# Side-chain replacements in a minibinder directed at a DUF1653 domain-containing protein

A tryptophan, the only one in the target sequence, lay in the middle of the site addressed on this DUF1653 domain-containing protein. It belonged to a β-strand whose backbone was available for pairing with a 92-residue minibinder. All structures and outcomes described here were computed, and none was measured experimentally.

Target sequence: MNTGRYRHYKGNDYIVIGVAKHSETEEELVIYRQDYGEHGLWVRPKKMFLETVEVAGKQVARFAFVGNDEP

Starting binder sequence: SLKNLEFVLPPKAGAADGPNDRLIMRPDDDGVVVVEIRIRGHVIYYAIIGREPADLLDARKRREILRKILSYAREALRAVGLAEIDLSVFEQ

In silico complex, binder last:
Amino acid sequence: MNTGRYRHYKGNDYIVIGVAKHSETEEELVIYRQDYGEHGLWVRPKKMFLETVEVAGKQVARFAFVGNDEP
Amino acid sequence: SLKNLEFVLPPKAGAADGPNDRLIMRPDDDGVVVVEIRIRGHVIYYAIIGREPADLLDARKRREILRKILSYAREALRAVGLAEIDLSVFEQ
């Protein structure tokens, strides 16, 4: 998966810093930071980060990669 | 409703660095169980897979969540260069 800017389906942006593997369980974890508000640090299993959600009867990405072409 | 469910755990007595230091377990807007950790001016969120909001009503399930989340939060802190932040203040 790409590092960089992602847009949550509700409109806020996050910066994916990287993917870490838990040293004991080997689970892959996406580490990302809010690009708004308190700029909180987030951790989520990679599978959950990459899943789709249903919005108004449609499947949309929970987080969509935006890249570096946004100001 | 379970949307407003929130369990707050303060740091161990005498360990607080500020009035806002705490660990909170709650569902987010999508019903995903999230742990919010506020410590030393940092905020860390962990979204938990495989848990439901109703699990937060069960003390044993909360302890299981706590144990797992502290281990994973330590890995995240290490990855961003904040390994000096001591989460043991929230251990039961």

In the starting complex, V43, Y45 and A47 of binder strand 4 formed backbone hydrogen bonds with target L41 and V43, on either side of the tryptophan, W42. Binder helix 2 lay across target H22, L29 and neighbouring nonpolar residues, while strand 3 touched target W42 and M48. Salt bridges joined binder D29 and D30 to target K10, and binder R38 to target E38.

## 1. Y46V

Y46V, in strand 4, yielded a binder predicted to grip the target far more firmly than the starting design. The tyrosine had rested on target L29 and V43, whereas valine touched only V43. Contacts along helix 2 also changed: binder Y72 exchanged target T25 for P45, E75 moved from target S23 to L29, and A76 reached target L41. A compact side chain well suited to strands may have let the helix settle more favourably. The replacement was carried forward.

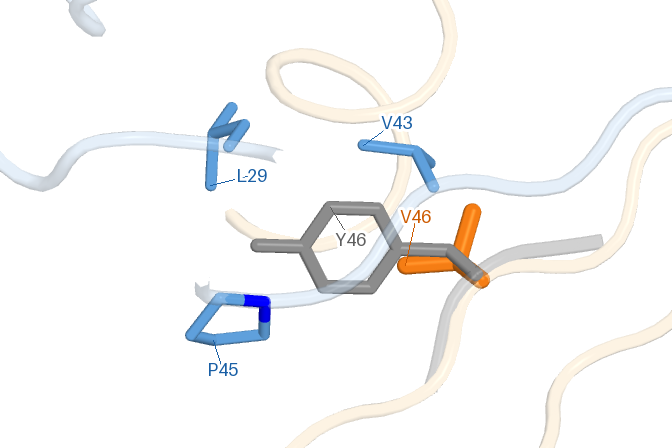
Y46V beside target L29, V43 and P45, with the old side chain in gray, the new one in orange and target residues in blue. The close-ups each come from a single predicted structure, whose polar contacts are dashed; the description keeps to bonds found in a majority of the models.

## 2. I48V/E75A

With I48V/E75A on the binder, predicted binding stayed about level with the best design so far, which was retained. Position 48, in strand 4, only grazed target M48 with either side chain. In helix 2, E75 had lain against target H22 and L29, and alanine kept just a marginal contact with L29. The glutamate's packing therefore appeared dispensable, unless the two replacements offset each other.

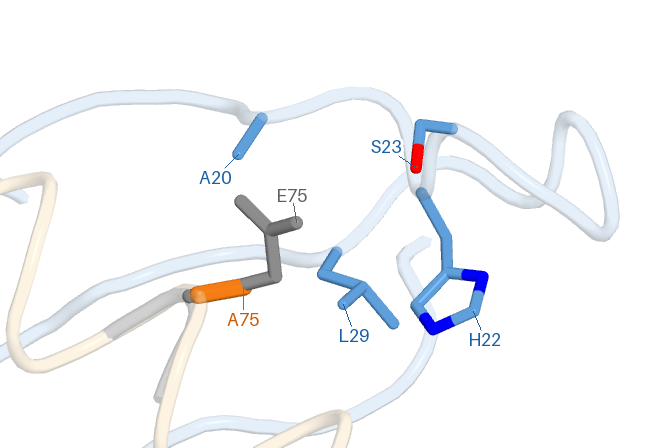
E75A with target A20, H22, S23 and L29.

## 3. I44K

With I44K in strand 4, the binder was expected to bind less avidly, and the replacement was dropped. Isoleucine had scarcely reached target L41. In the variant, the backbone hydrogen bonds to L41 came from binder K44 and V46 instead of V43 and Y45, and binder V34 lost target W42. This suggested that the strand pairing had slipped into a less favourable register.

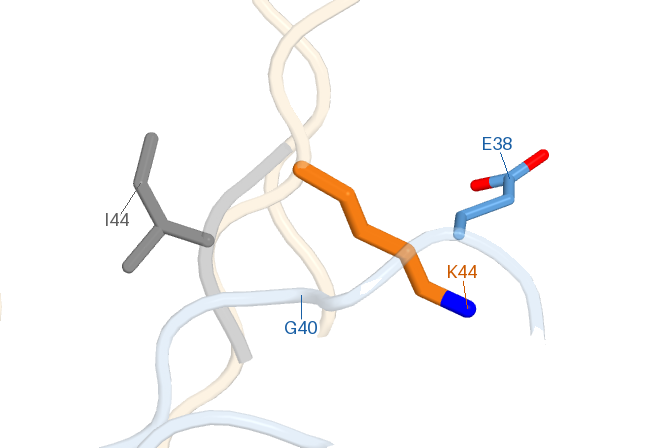
I44K near target E38 and G40, with the old binder laid onto the new pose.

## 4. Y45S

Carrying Y45S, the binder was predicted to bind about as readily as before, and tyrosine stayed. Serine preserved this strand 4 position's backbone hydrogen bonds to target L41 and V43, as well as its contact with W42. It no longer reached target G40, and binder Y72 lost target P45. The aromatic ring seemed unnecessary, perhaps because much of the attachment here ran through the main chain.

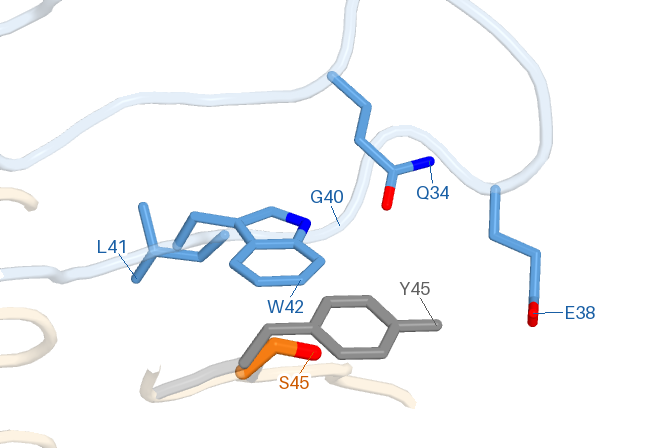
Y45S with target Q34, E38, G40, L41 and W42.

## 5. I48K

According to the structural model, I48K left binding essentially unaffected, and it was not adopted. Lysine, like isoleucine, made only glancing contact with target M48. This strand 4 side chain probably lay far enough outside the interface to carry a charge without burying it.

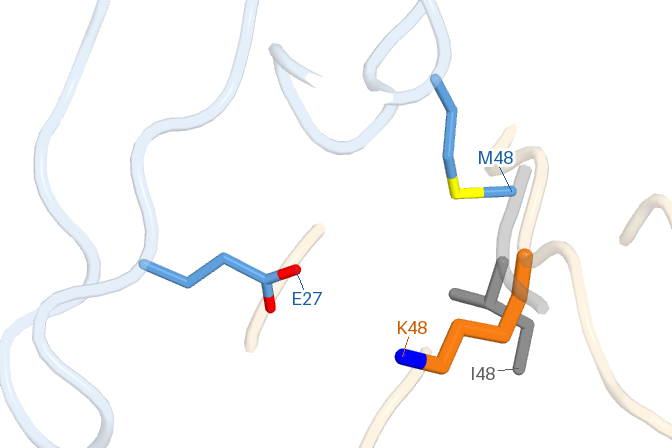
I48K with target E27 and M48.

## 6. Y72Q

Y72Q, in helix 2, was predicted to weaken binding greatly and was discarded. The tyrosine had packed against target H22, L29 and P45 and formed a hydrogen bond with E27. Glutamine retained only L29, a residue with which binder E75 now lost contact. Although glutamine can form hydrogen bonds, it apparently could not stand in for a broad, rigid ring with a polar tip.

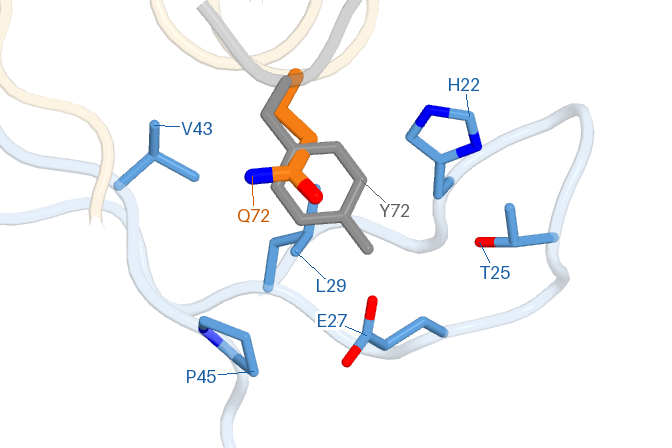
Y72Q with target H22, T25, E27, L29, V43 and P45.

## 7. A83P

A83P gave a binder whose modelled grip was about as firm as that of the best design so far. Neither alanine nor proline made lasting contact with the target from this loop. Proline restricts the backbone, but that restriction seemed to matter little away from the interface, and alanine was kept.

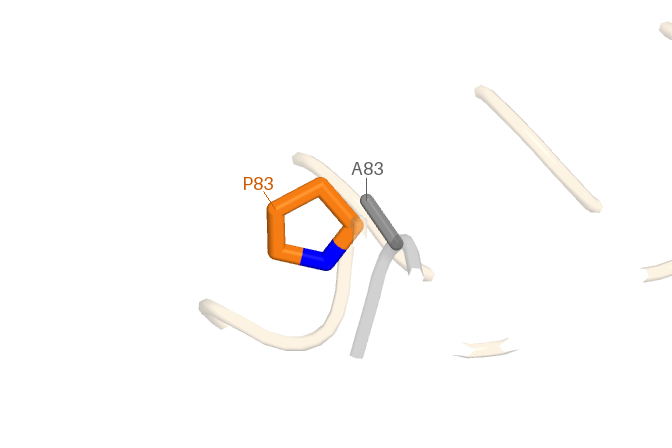
A83P, with no target residue close enough to be drawn.

## 8. A76V

With A76V on the binder, computed binding fell far below that of the best design so far, so alanine remained. Both side chains reached from helix 2 to target I31, L41 and V43. With valine, however, binder A79 lost target I31, and binder E75 turned from target L29 to S23. The likely explanation was steric: alanine already filled the space, and a branched side chain disturbed the seating of the helix.

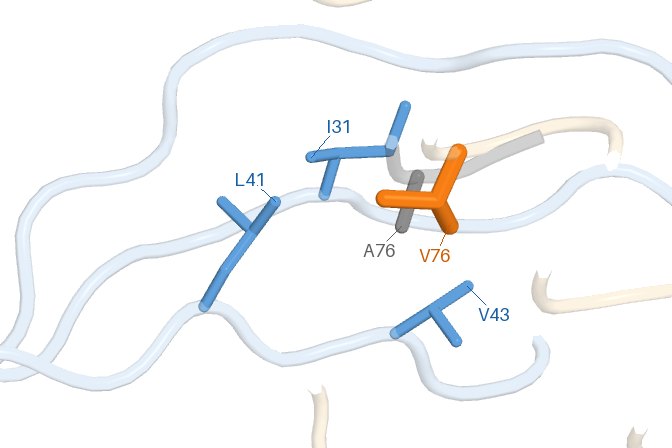
A76V with target I31, L41 and V43.

## 9. I48V

With I48V alone, the binder was expected to bind much as before, and the replacement was not retained. The shorter side chain gave up isoleucine's faint contact with target M48. Together with steps 2 and 5, this indicated that binder position 48 contributed little, despite belonging to the pairing strand.

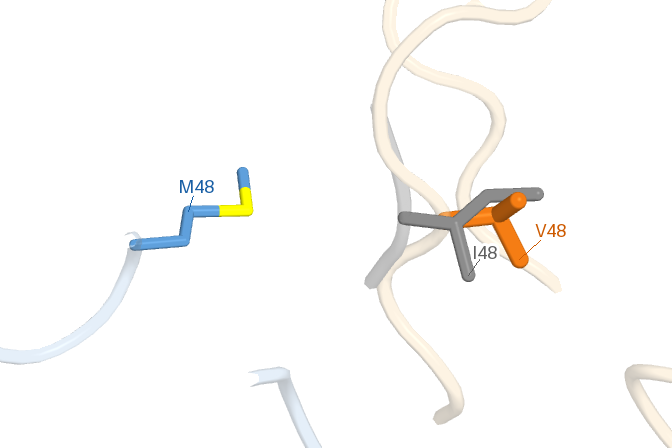
I48V with target M48.

## 10. V80M

Bearing V80M in helix 2, the binder was predicted to bind less readily, and valine was kept. Valine had touched target L41, while methionine extended to I17 and I31 as well. At the same time, binder A76 lost target L41 and binder A79 lost target I31. The longer side chain may have made its own contacts at the expense of its neighbours' close fit.

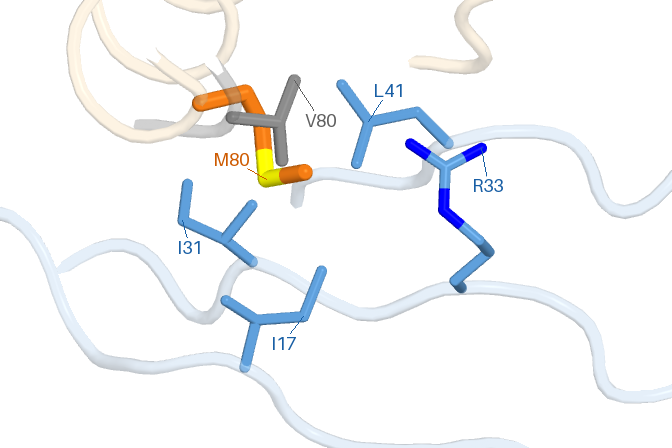
V80M with target I17, I31, R33 and L41.

## 11. V46E

According to the model, V46E sharply decreased binding, and it was rejected. Valine had packed from strand 4 against target V43. The variant could not be placed reliably on the target, so its contacts were unknown. A plausible cause was the cost of stripping water from a carboxylate beside a nonpolar surface.

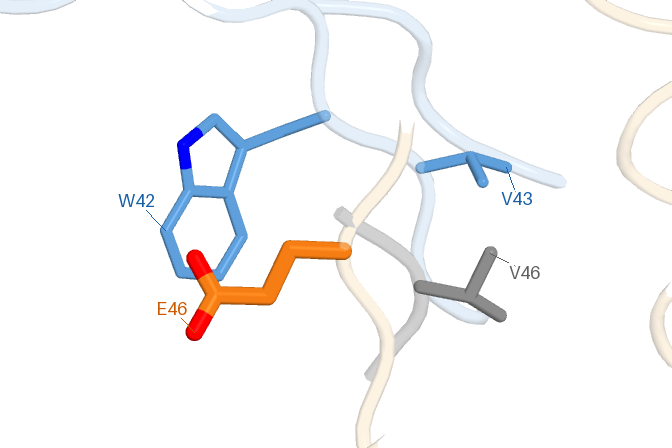
V46E near target W42 and V43, with the variant laid onto the earlier design's pose.

## 12. A47W/S71Q

A47W/S71Q was predicted to weaken binding severely, and neither replacement was kept. In strand 4, tryptophan maintained alanine's backbone hydrogen bond to target V43 and its contacts with R44 and M48, and added W42. In helix 2, glutamine maintained serine's interactions with target H22 and added a hydrogen bond to E24. Binder V32, V34 and Y72, however, lost target M48, W42 and P45, respectively. The bulky indole may have crowded out existing packing, but neither replacement was tested alone.

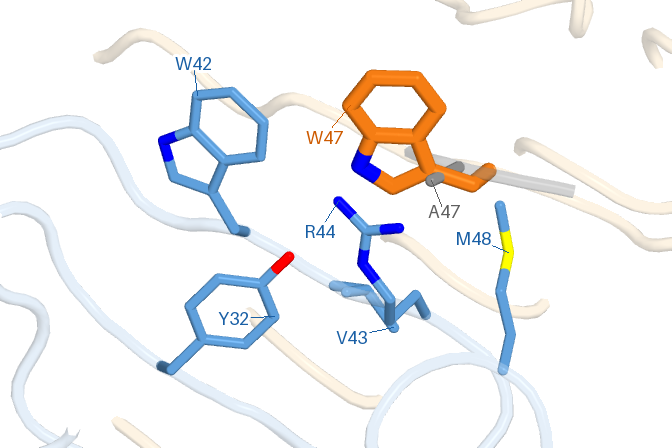
A47W with target Y32, W42, V43, R44 and M48.

## 13. V46W

V46W produced a binder predicted to hold the target far less firmly than the best design so far, and valine stayed. Tryptophan still touched target V43. Along helix 2, binder S71, Y72 and V80 gained interactions with target H22, E27 and I31, respectively, while Y72, E75 and A76 lost target P45, L29 and I31. As with the original tyrosine, a large ring seemed to alter how the helix lay. Of the residues tried at position 46, only valine was both compact and nonpolar.

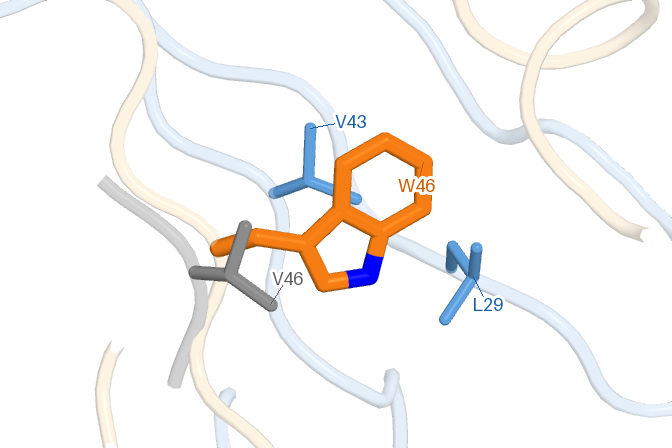
V46W with target L29 and V43.

## 14. Y45L

With Y45L on the binder, predicted binding rose above that of the best design so far. Leucine reproduced the tyrosine's packing against target G40 and W42 and its backbone hydrogen bonds to L41 and V43, and binder V43 gained contact with target G40. Since serine had made little difference, removing the ring was unlikely to be the whole explanation. A medium-sized aliphatic side chain may simply have fitted better beside the target tryptophan. Y45L was carried forward with Y46V.

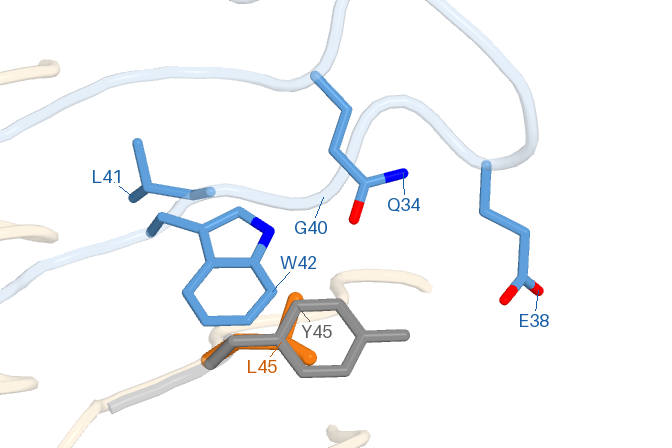
Y45L with target Q34, E38, G40, L41 and W42.

## 15. V43W

With V43W in its own strand 4, the binder was expected to bind much less avidly, and the replacement was set aside. Tryptophan kept valine's contact with target G40 and its backbone hydrogen bond to L41, and also reached E38. These contacts did not explain so large a decline.

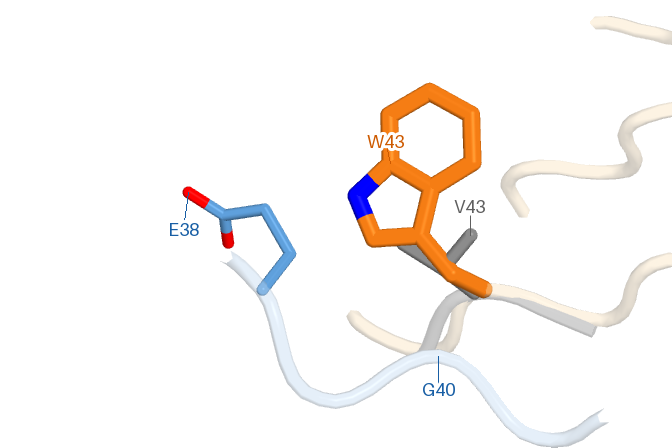
Binder V43W with target E38 and G40.

## 16. A76K

Carrying A76K, the binder was predicted to bind far less readily, and alanine again remained. Alanine had nestled against target I31, L41 and V43, but no dependable arrangement of the complex emerged with lysine. A long, charged side chain was presumably ill suited to a nonpolar space in which even valine had fared poorly.

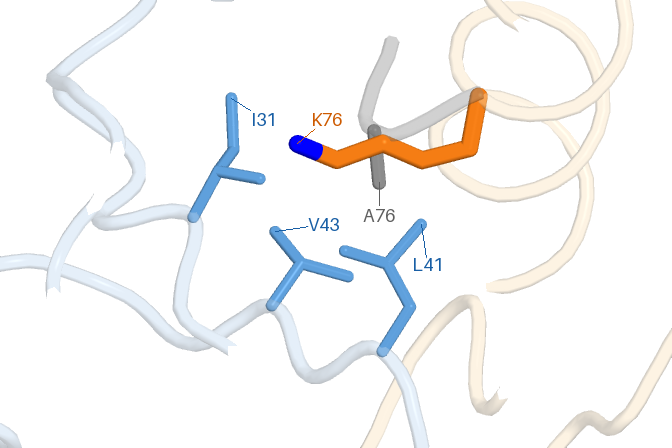
A76K near target I31, L41 and V43, with the variant laid onto the earlier design's pose.

## 17. A73V

According to the structural model, A73V in helix 2 decreased binding, and it was not adopted. Alanine had just brushed target V43, and valine made no persistent contact. Further along the helix, binder E75, A76 and A79 lost target L29, L41 and I31, respectively, although E75 gained target S23 and V80 gained target I31. The effect was probably indirect, with the added bulk shifting the helix.

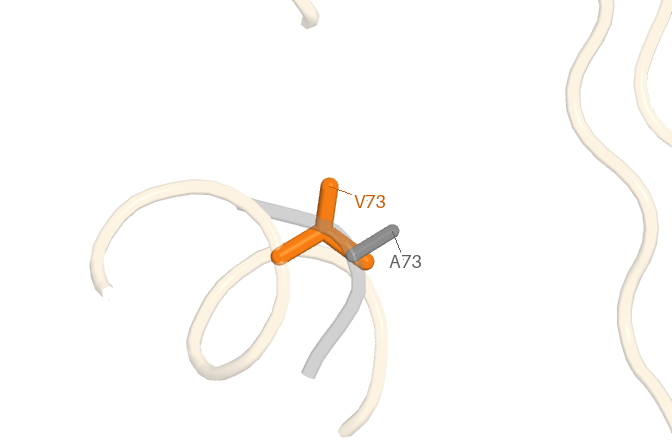
A73V, with no target residue near enough to be shown.

## 18. I49P/E75V

I49P/E75V was predicted to strengthen binding, and both replacements were carried forward. In the loop after strand 4, isoleucine had touched target M48, whereas proline lay against target P45. In helix 2, valine took over the glutamate's contact with target L29. Proline may have steadied the loop, and valine offered the leucine a nonpolar partner, but their contributions could not be separated.

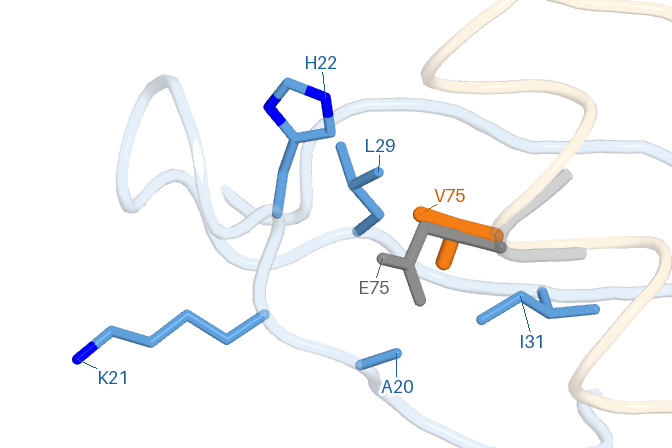
E75V with target A20, K21, H22, L29 and I31.

## 19. A73L/A79I

A73L/A79I, both in helix 2, yielded a binder predicted to grip less firmly than the best design so far, and the pair was dropped. Leucine lost alanine's marginal contact with target V43, while isoleucine kept target I31 and added L41. Binder D29 and D30 gained hydrogen bonds to target K10 and H8, but binder V46, A47 and A76 lost target V43, M48 and I31, respectively. Added bulk again seemed to loosen the central packing, though either replacement could have been responsible.

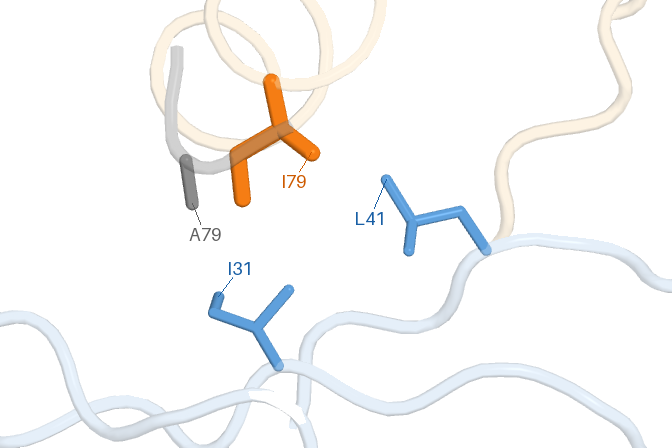
A79I with target I31 and L41.

## The final design and the preferences of the target

The best design overall came from step 18. It carried Y45L/Y46V/I49P/E75V and ranked far above the start in predicted binding, with a confidently modelled interface.

Final binder sequence: SLKNLEFVLPPKAGAADGPNDRLIMRPDDDGVVVVEIRIRGHVILVAIPGREPADLLDARKRREILRKILSYARVALRAVGLAEIDLSVFEQ

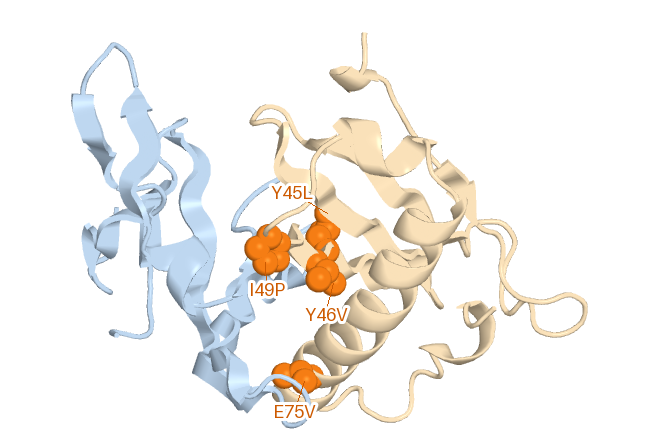
The whole final complex, with the target in pale blue, the binder in pale orange and the side chains that differ from the start as orange spheres.

The predictions favoured a binder that paired a strand with target L41 and V43, through the backbone of its positions 43, 45 and 47, and laid a helix closely alongside. On the binder strand, they preferred leucine at 45, against target G40 and W42, and a compact, nonpolar valine at 46, against target V43. On the helix, they favoured tyrosine at 72, spanning target H22, E27, L29 and P45, and alanine at 76, facing target I31, L41 and V43. Alanine at 73 and valine at 80 fared better than larger residues, and proline at 49 and valine at 75 were favoured as a pair. Salt bridges from binder D30 and R38 to target K10 and E38 persisted but were never tested, while binder positions 48 and 83 tolerated the replacements tried.

The predictions disfavoured lysine at binder positions 44 and 76, glutamate or a large ring at 46, tryptophan at 43, and loss of the ring at 72. Larger residues at 47, 71 and 79 also fared poorly, though only paired replacements were examined. Several enlarged side chains touched more of the target while their neighbours lost contact, so the models favoured a close fit of strand and helix together over extra bulk at any one position.